Interviewer: A lone histidine stands out in the mostly helical site on our target, an Hpt domain-containing protein from Micrococcales.

The target sequence is: MGARTCWEAMVTTGGDDAAGPDLPDLSGLVEQMGDEALAADIVEVYLDALPERVEALEAARGGVREDTVRVAHSLKSASALVGLGALSARSAALEATAKTPDDTVPGLLEEVLSLTGPAEAGLREWLGAHGRSH

The starting nanobody is: QVQLQESGGGLVQPGGSLRLSCAASGFTLSDKFNSWVRQAPGEGREWVSSITEYDDNTYYDDSVKGRFTIARDNVKNTLYLLMDSLKSDDTAVYYCTTLGIDPETGREMRVWGQGTQVTVSS

How should we read the comparisons?

Designer: Structures and binding changes alike come from computation, and none is measured. Each replacement is made in the parent, meaning the best design so far, and judged against it. Numbering runs sequentially along each chain, without an antibody scheme.

Interviewer: Is S50→M, in the binder's CDR2, harmful or helpful to the complex?

Designer: Harmful, by prediction. The serine only grazes target I42, and with methionine the complex cannot be placed reliably. Room may be limited here, though there are no dependable new contacts to show it. S50 stays.

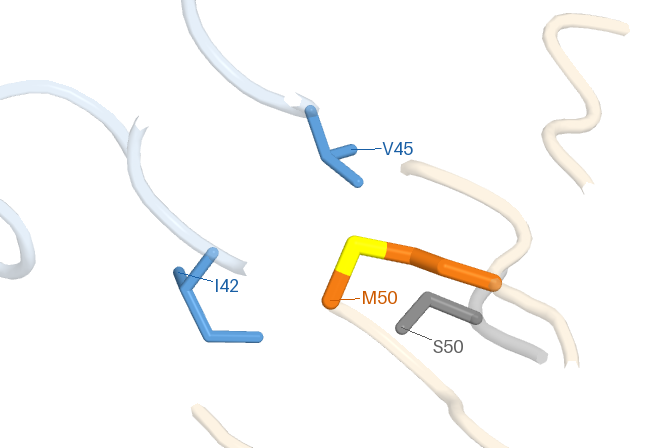
S50→M near target I42 and V45, with the old side chain gray, the new one orange and target residues blue. These views use one predicted model apiece and draw its polar contacts as dashes; the text goes by what most predictions agree on, which may be fewer bonds.

Interviewer: Does the E108→I variant, in CDR3, lose affinity?

Designer: No, it is predicted to gain a great deal. Glutamate hydrogen-bonds to target Q32, whereas isoleucine lies against target G28, L29, Q32 and L81. Binder L99 also picks up target I42, and binder I101 reaches target L81. This largely nonpolar patch probably suits a hydrocarbon better than a charge. I108 is carried forward.

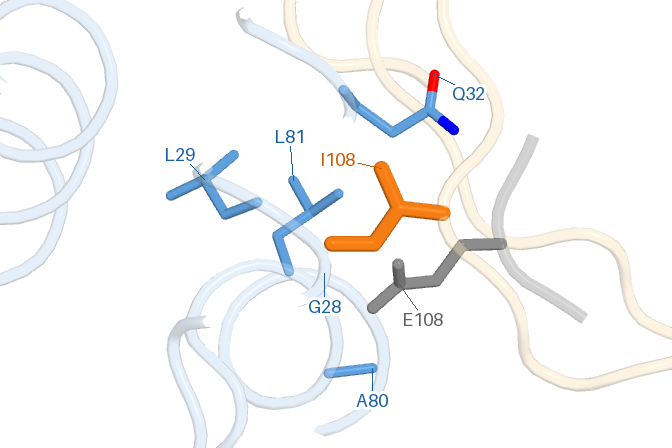
E108→I with target G28, L29, Q32 and L81.

Interviewer: Might N57→R, in CDR2, be expected to bind more poorly?

Designer: No; it should bind better. A hydrogen bond to target E52 becomes a salt bridge with added packing. That apparently outweighs the nearby positive charge of target R53, and R57 joins the parent.

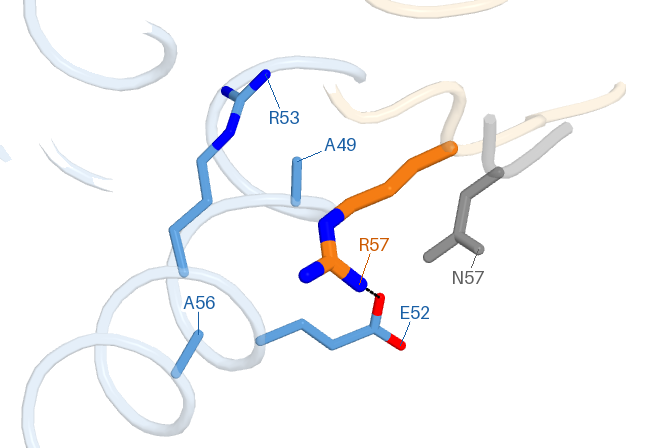
N57→R with target E52 and R53.

Interviewer: Does G100→N, in CDR3, reduce binding?

Designer: Yes, predicted binding falls sharply. Glycine just brushes target L81, and asparagine finds no lasting partner. Binder R110 and W112 gain contact with target M33, but CDR2 loses contacts, including the salt bridge from D55 to target R53. Glycine may permit a loop shape that seats the whole binder, and it stays.

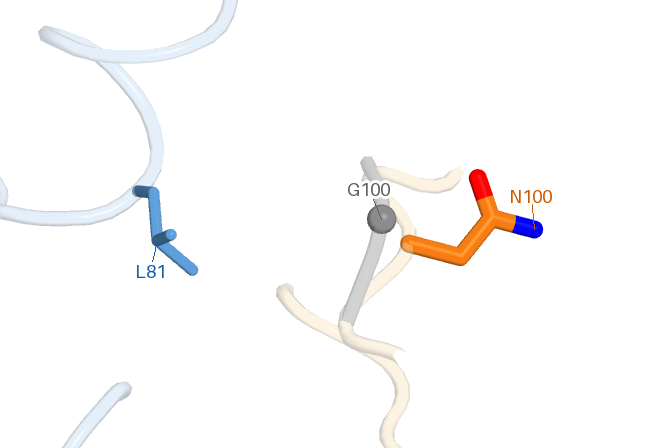
G100→N beside target L81.

Interviewer: Does T52→Y, in CDR2, help or harm the complex?

Designer: It does great harm in the prediction. Threonine sits lightly against target V45 and R53, and the tyrosine variant has no trustworthy bound arrangement. The ring is plausibly too bulky, so T52 remains.

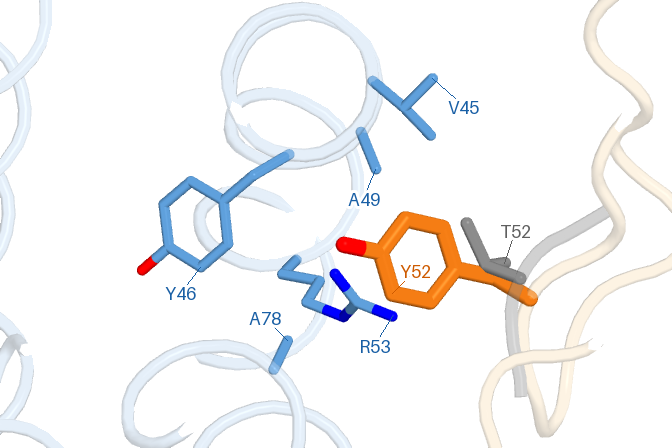
T52→Y among target V45, Y46, A49, R53 and A78.

Interviewer: Does Y59→F, also in CDR2, cost affinity?

Designer: No, computed affinity is preserved. Either ring rests on target V45, D48 and A49, suggesting that the hydroxyl adds little. With no clear gain, the parent keeps tyrosine.

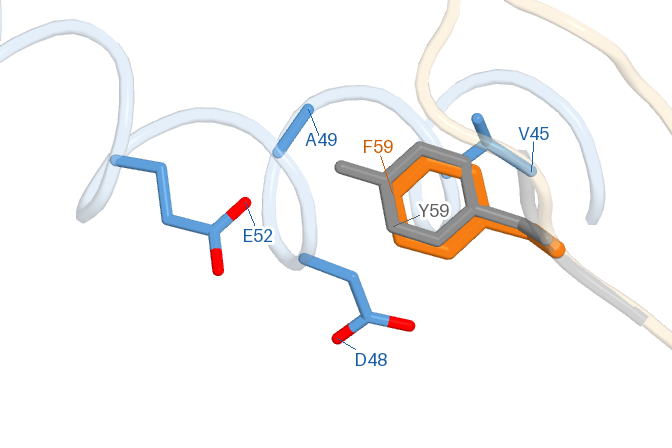
Y59→F with target V45, D48 and A49.

Interviewer: Should we expect poorer binding from S50→D?

Designer: Yes, much poorer binding is expected. In this parent the serine packs against target V45, while aspartate leaves the binder's placement uncertain. A charge is probably costly to bury beside valine. Serine is retained.

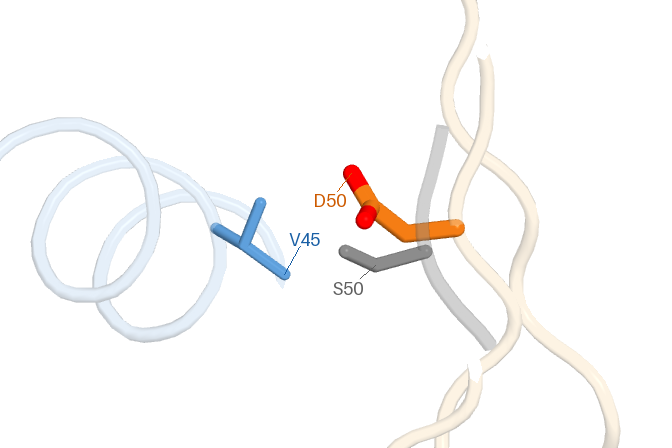
S50→D beside target V45.

Interviewer: Does I101→L, in CDR3, reduce binding?

Designer: No, modelled binding holds. Isoleucine touches target A80 and L81, and leucine keeps only A80. A backbone hydrogen bond appears between binder R110 and target Q32, perhaps compensating. The parent is unchanged.

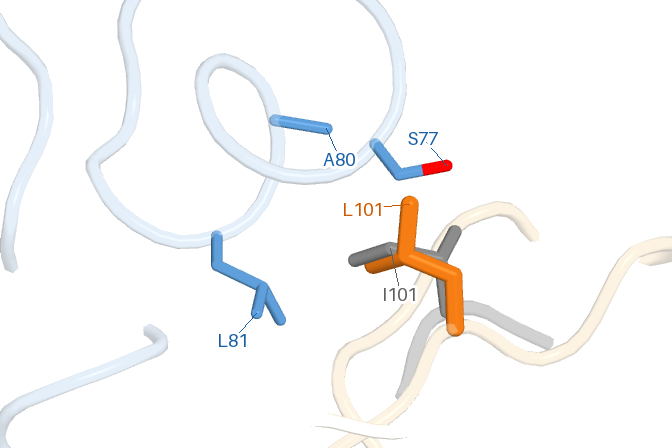
I101→L with target S77, A80 and L81.

Interviewer: Is F33→M, in the binder's CDR1, harmful or helpful?

Designer: Neither; it is predicted to be roughly neutral. Phenylalanine spans target I42, V45 and L81, while methionine reaches only I42. Contacts elsewhere shift both ways and do not clearly explain why this is tolerated. F33 stays.

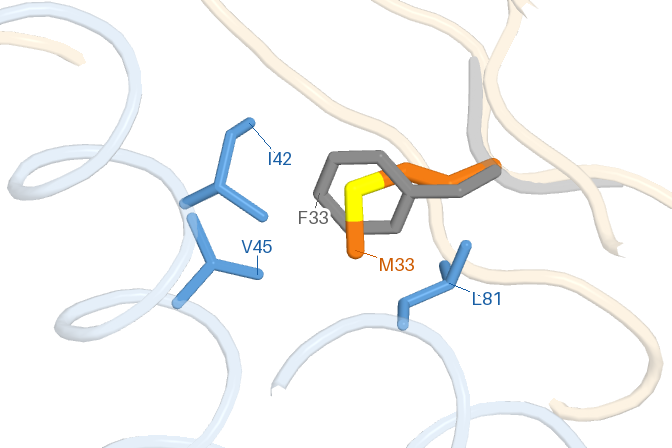
F33→M with target I42, V45 and L81.

Interviewer: Does the S50→E variant lose affinity?

Designer: Yes, the predicted loss is large. Glutamate still meets target V45, as serine does, but binder F33 leaves target I42 and V45 for S77 and A78. The interface seems to shift to accommodate the longer, charged side chain, and the replacement is dropped.

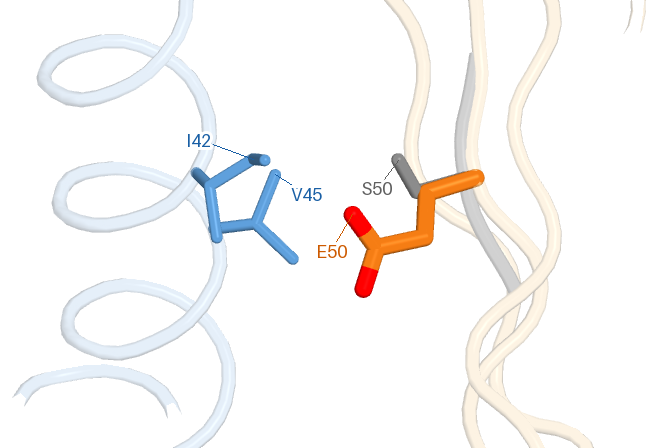
S50→E near target I42 and V45.

Interviewer: Might E53→F, in the binder's CDR2, bind more poorly?

Designer: Yes, far poorer binding is expected. Glutamate lies against target S77 and A78 and hydrogen-bonds to the backbone of A78. Phenylalanine yields no reliable complex. Its bulk or its lack of a polar tip could be responsible. E53 remains.

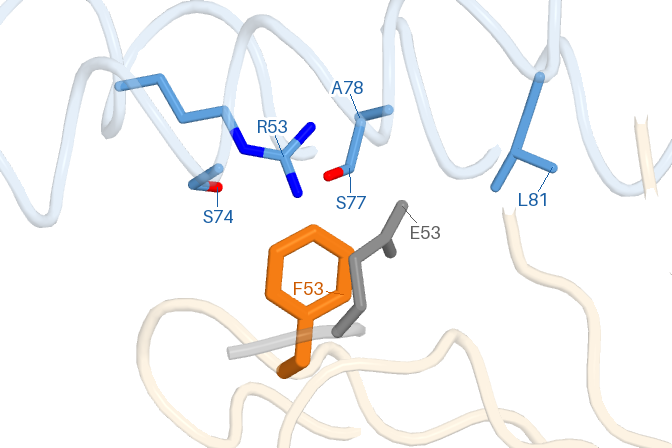
E53→F with target R53, S74, S77 and A78.

Interviewer: Does E53→Q reduce binding?

Designer: No, binding holds in the prediction. Glutamine gives up target A78 but keeps touching target S77 and hydrogen-bonds to it. Taken with the previous round, this suggests that a flexible polar side chain matters more here than a negative charge. The parent still carries glutamate.

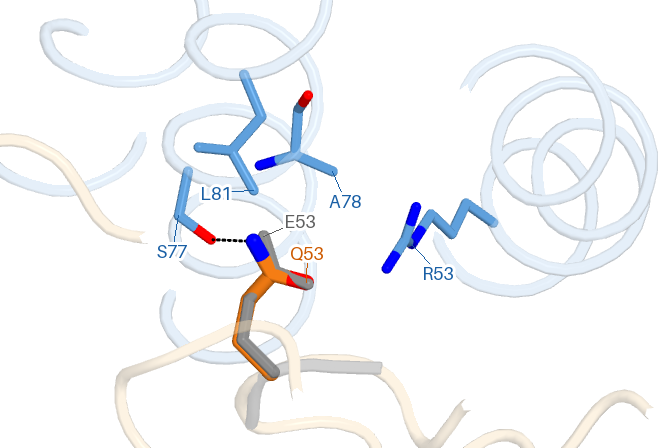
E53→Q with target S77 and A78.

Interviewer: Is R110→V, in CDR3, harmful or helpful?

Designer: Helpful, as modelled. Valine keeps arginine's contact with target Q32, though not the hydrogen bond to its backbone. Meanwhile W112, in the binder's framework, settles onto target M33 and L38. The smaller side chain may let tryptophan reach that hydrophobic surface, in which case the benefit comes through a neighbor. V110 is carried forward.

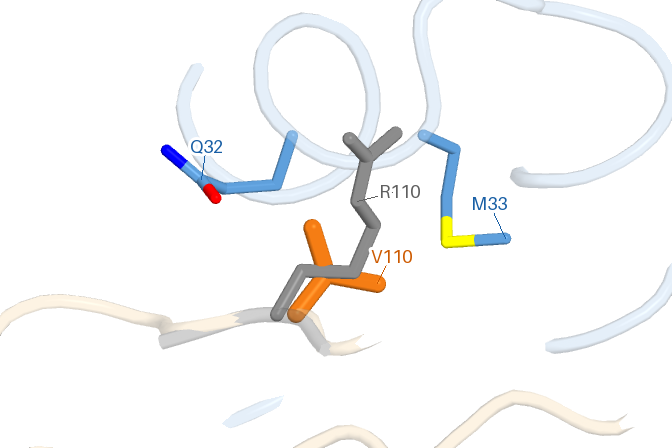
R110→V with target Q32 and M33.

Interviewer: Does the Y54→F variant, in CDR2, lose affinity?

Designer: No, predicted affinity is about the same. Tyrosine both leans on and hydrogen-bonds to that lone histidine, target H73. Phenylalanine keeps only the ring contact, which appears to be enough. The parent retains Y54.

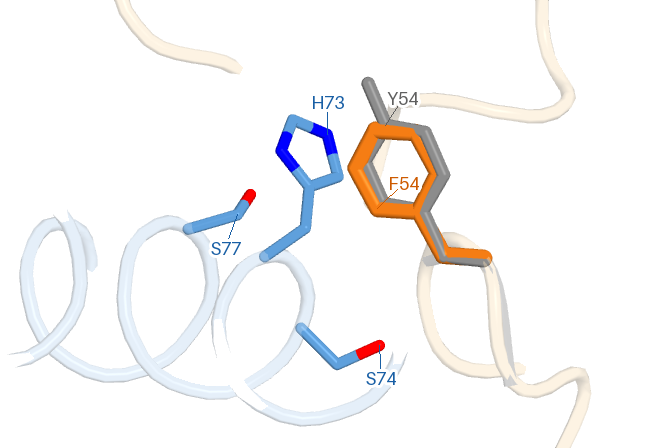
Y54→F with target H73, S74 and S77.

Interviewer: Might S50→R be expected to weaken binding?

Designer: Yes, it should bind far more poorly. Arginine touches target V45 as serine does, but the framework's packing suffers. Binder W47 loses target V45, although it gains a hydrogen bond to target D41. Binder V37 parts from target L38, and binder W112 from target M33. A long, charged residue probably pries these surfaces apart, so serine stays.

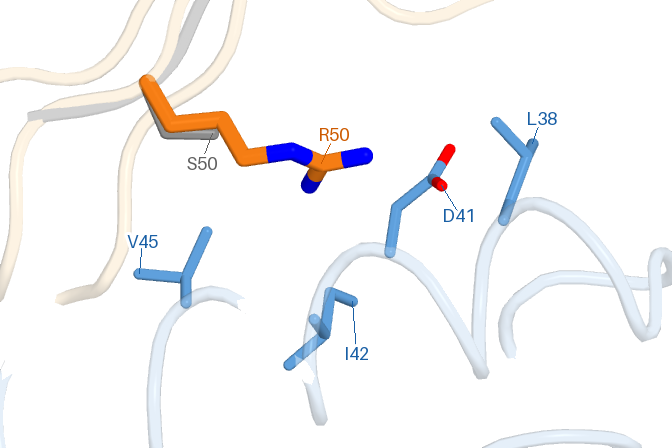
S50→R, with the old binder laid onto the new pose, near target L38, D41, I42 and V45.

Interviewer: Does L99→W, in CDR3, reduce binding?

Designer: Yes, computed binding drops steeply. Leucine nestles among target L29, M33, I42 and L81, and tryptophan misses L29 despite its size. Elsewhere, binder I101 comes off target L81, binder Y54 stops packing against target H73, and binder E53 replaces D55 as the salt-bridge partner of target R53. The large ring likely unseats the binder. L99 is kept.

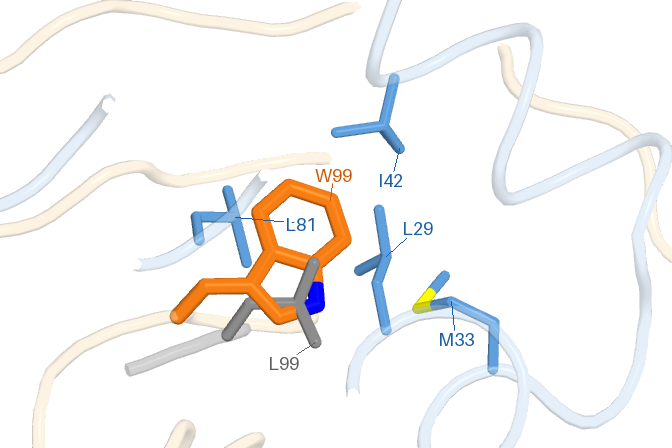
L99→W among target L29, M33, I42 and L81.

Interviewer: Is D55→Y, in CDR2, harmful or helpful?

Designer: Neither; the prediction is roughly neutral. The salt bridge to target R53 gives way to packing and a hydrogen bond with target R70. Binder Y54 moves its packing from target H73 to R53, and binder E53 engages target S74. These trades seem to cancel, and D55 stays.

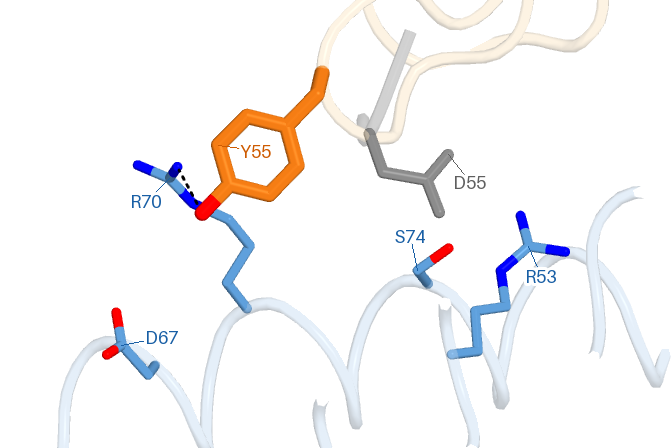
D55→Y with target R53, D67, R70 and S74.

Interviewer: Which design ranks highest overall?

Designer: The one combining E108→I, N57→R and R110→V. It is predicted to bind far better than the starting nanobody, and its interface is modelled with confidence.

Its sequence is: QVQLQESGGGLVQPGGSLRLSCAASGFTLSDKFNSWVRQAPGEGREWVSSITEYDDRTYYDDSVKGRFTIARDNVKNTLYLLMDSLKSDDTAVYYCTTLGIDPETGRIMVVWGQGTQVTVSS

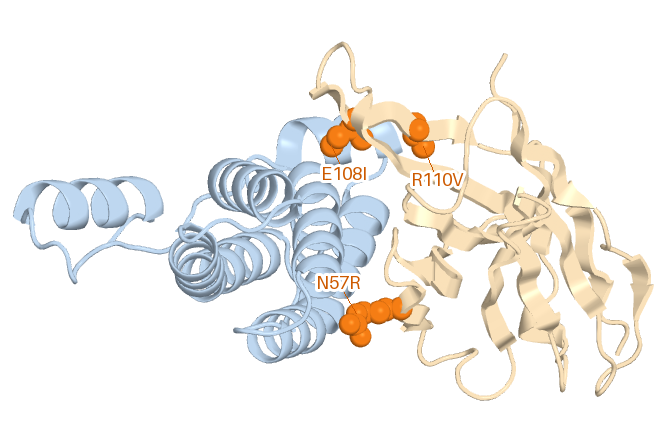
The whole final complex, target pale blue and binder pale orange, with the side chains that differ from the start as orange spheres.

Interviewer: So what does this target want from a binder?

Designer: The predictions favor medium-sized hydrophobic side chains in CDR3. Binder L99, I101 and I108 together cover the patch around target L29, M33, I42 and L81, and leucine also serves at 101. A compact valine at 110 goes with framework W112 lying on target M33 and L38. Binder F33, W47 and Y59 surround target V45, with methionine tolerated at 33 and phenylalanine at 59.

On the polar side, they favor arginine at binder position 57, facing target E52, and glutamate or glutamine at binder position 53, beside target S77. The ring at 54 can do without its hydroxyl, and position 55 accepts aspartate or tyrosine.

They disfavor bulk or charge where the fit seems close. Serine at 50 outranks methionine and, by a wide margin, aspartate, glutamate and arginine. Tyrosine at 52, phenylalanine at 53, tryptophan at 99 and asparagine at 100 all carry large predicted penalties. Binder S50, T52 and G100 make little contact themselves, yet the predictions favor keeping all three small.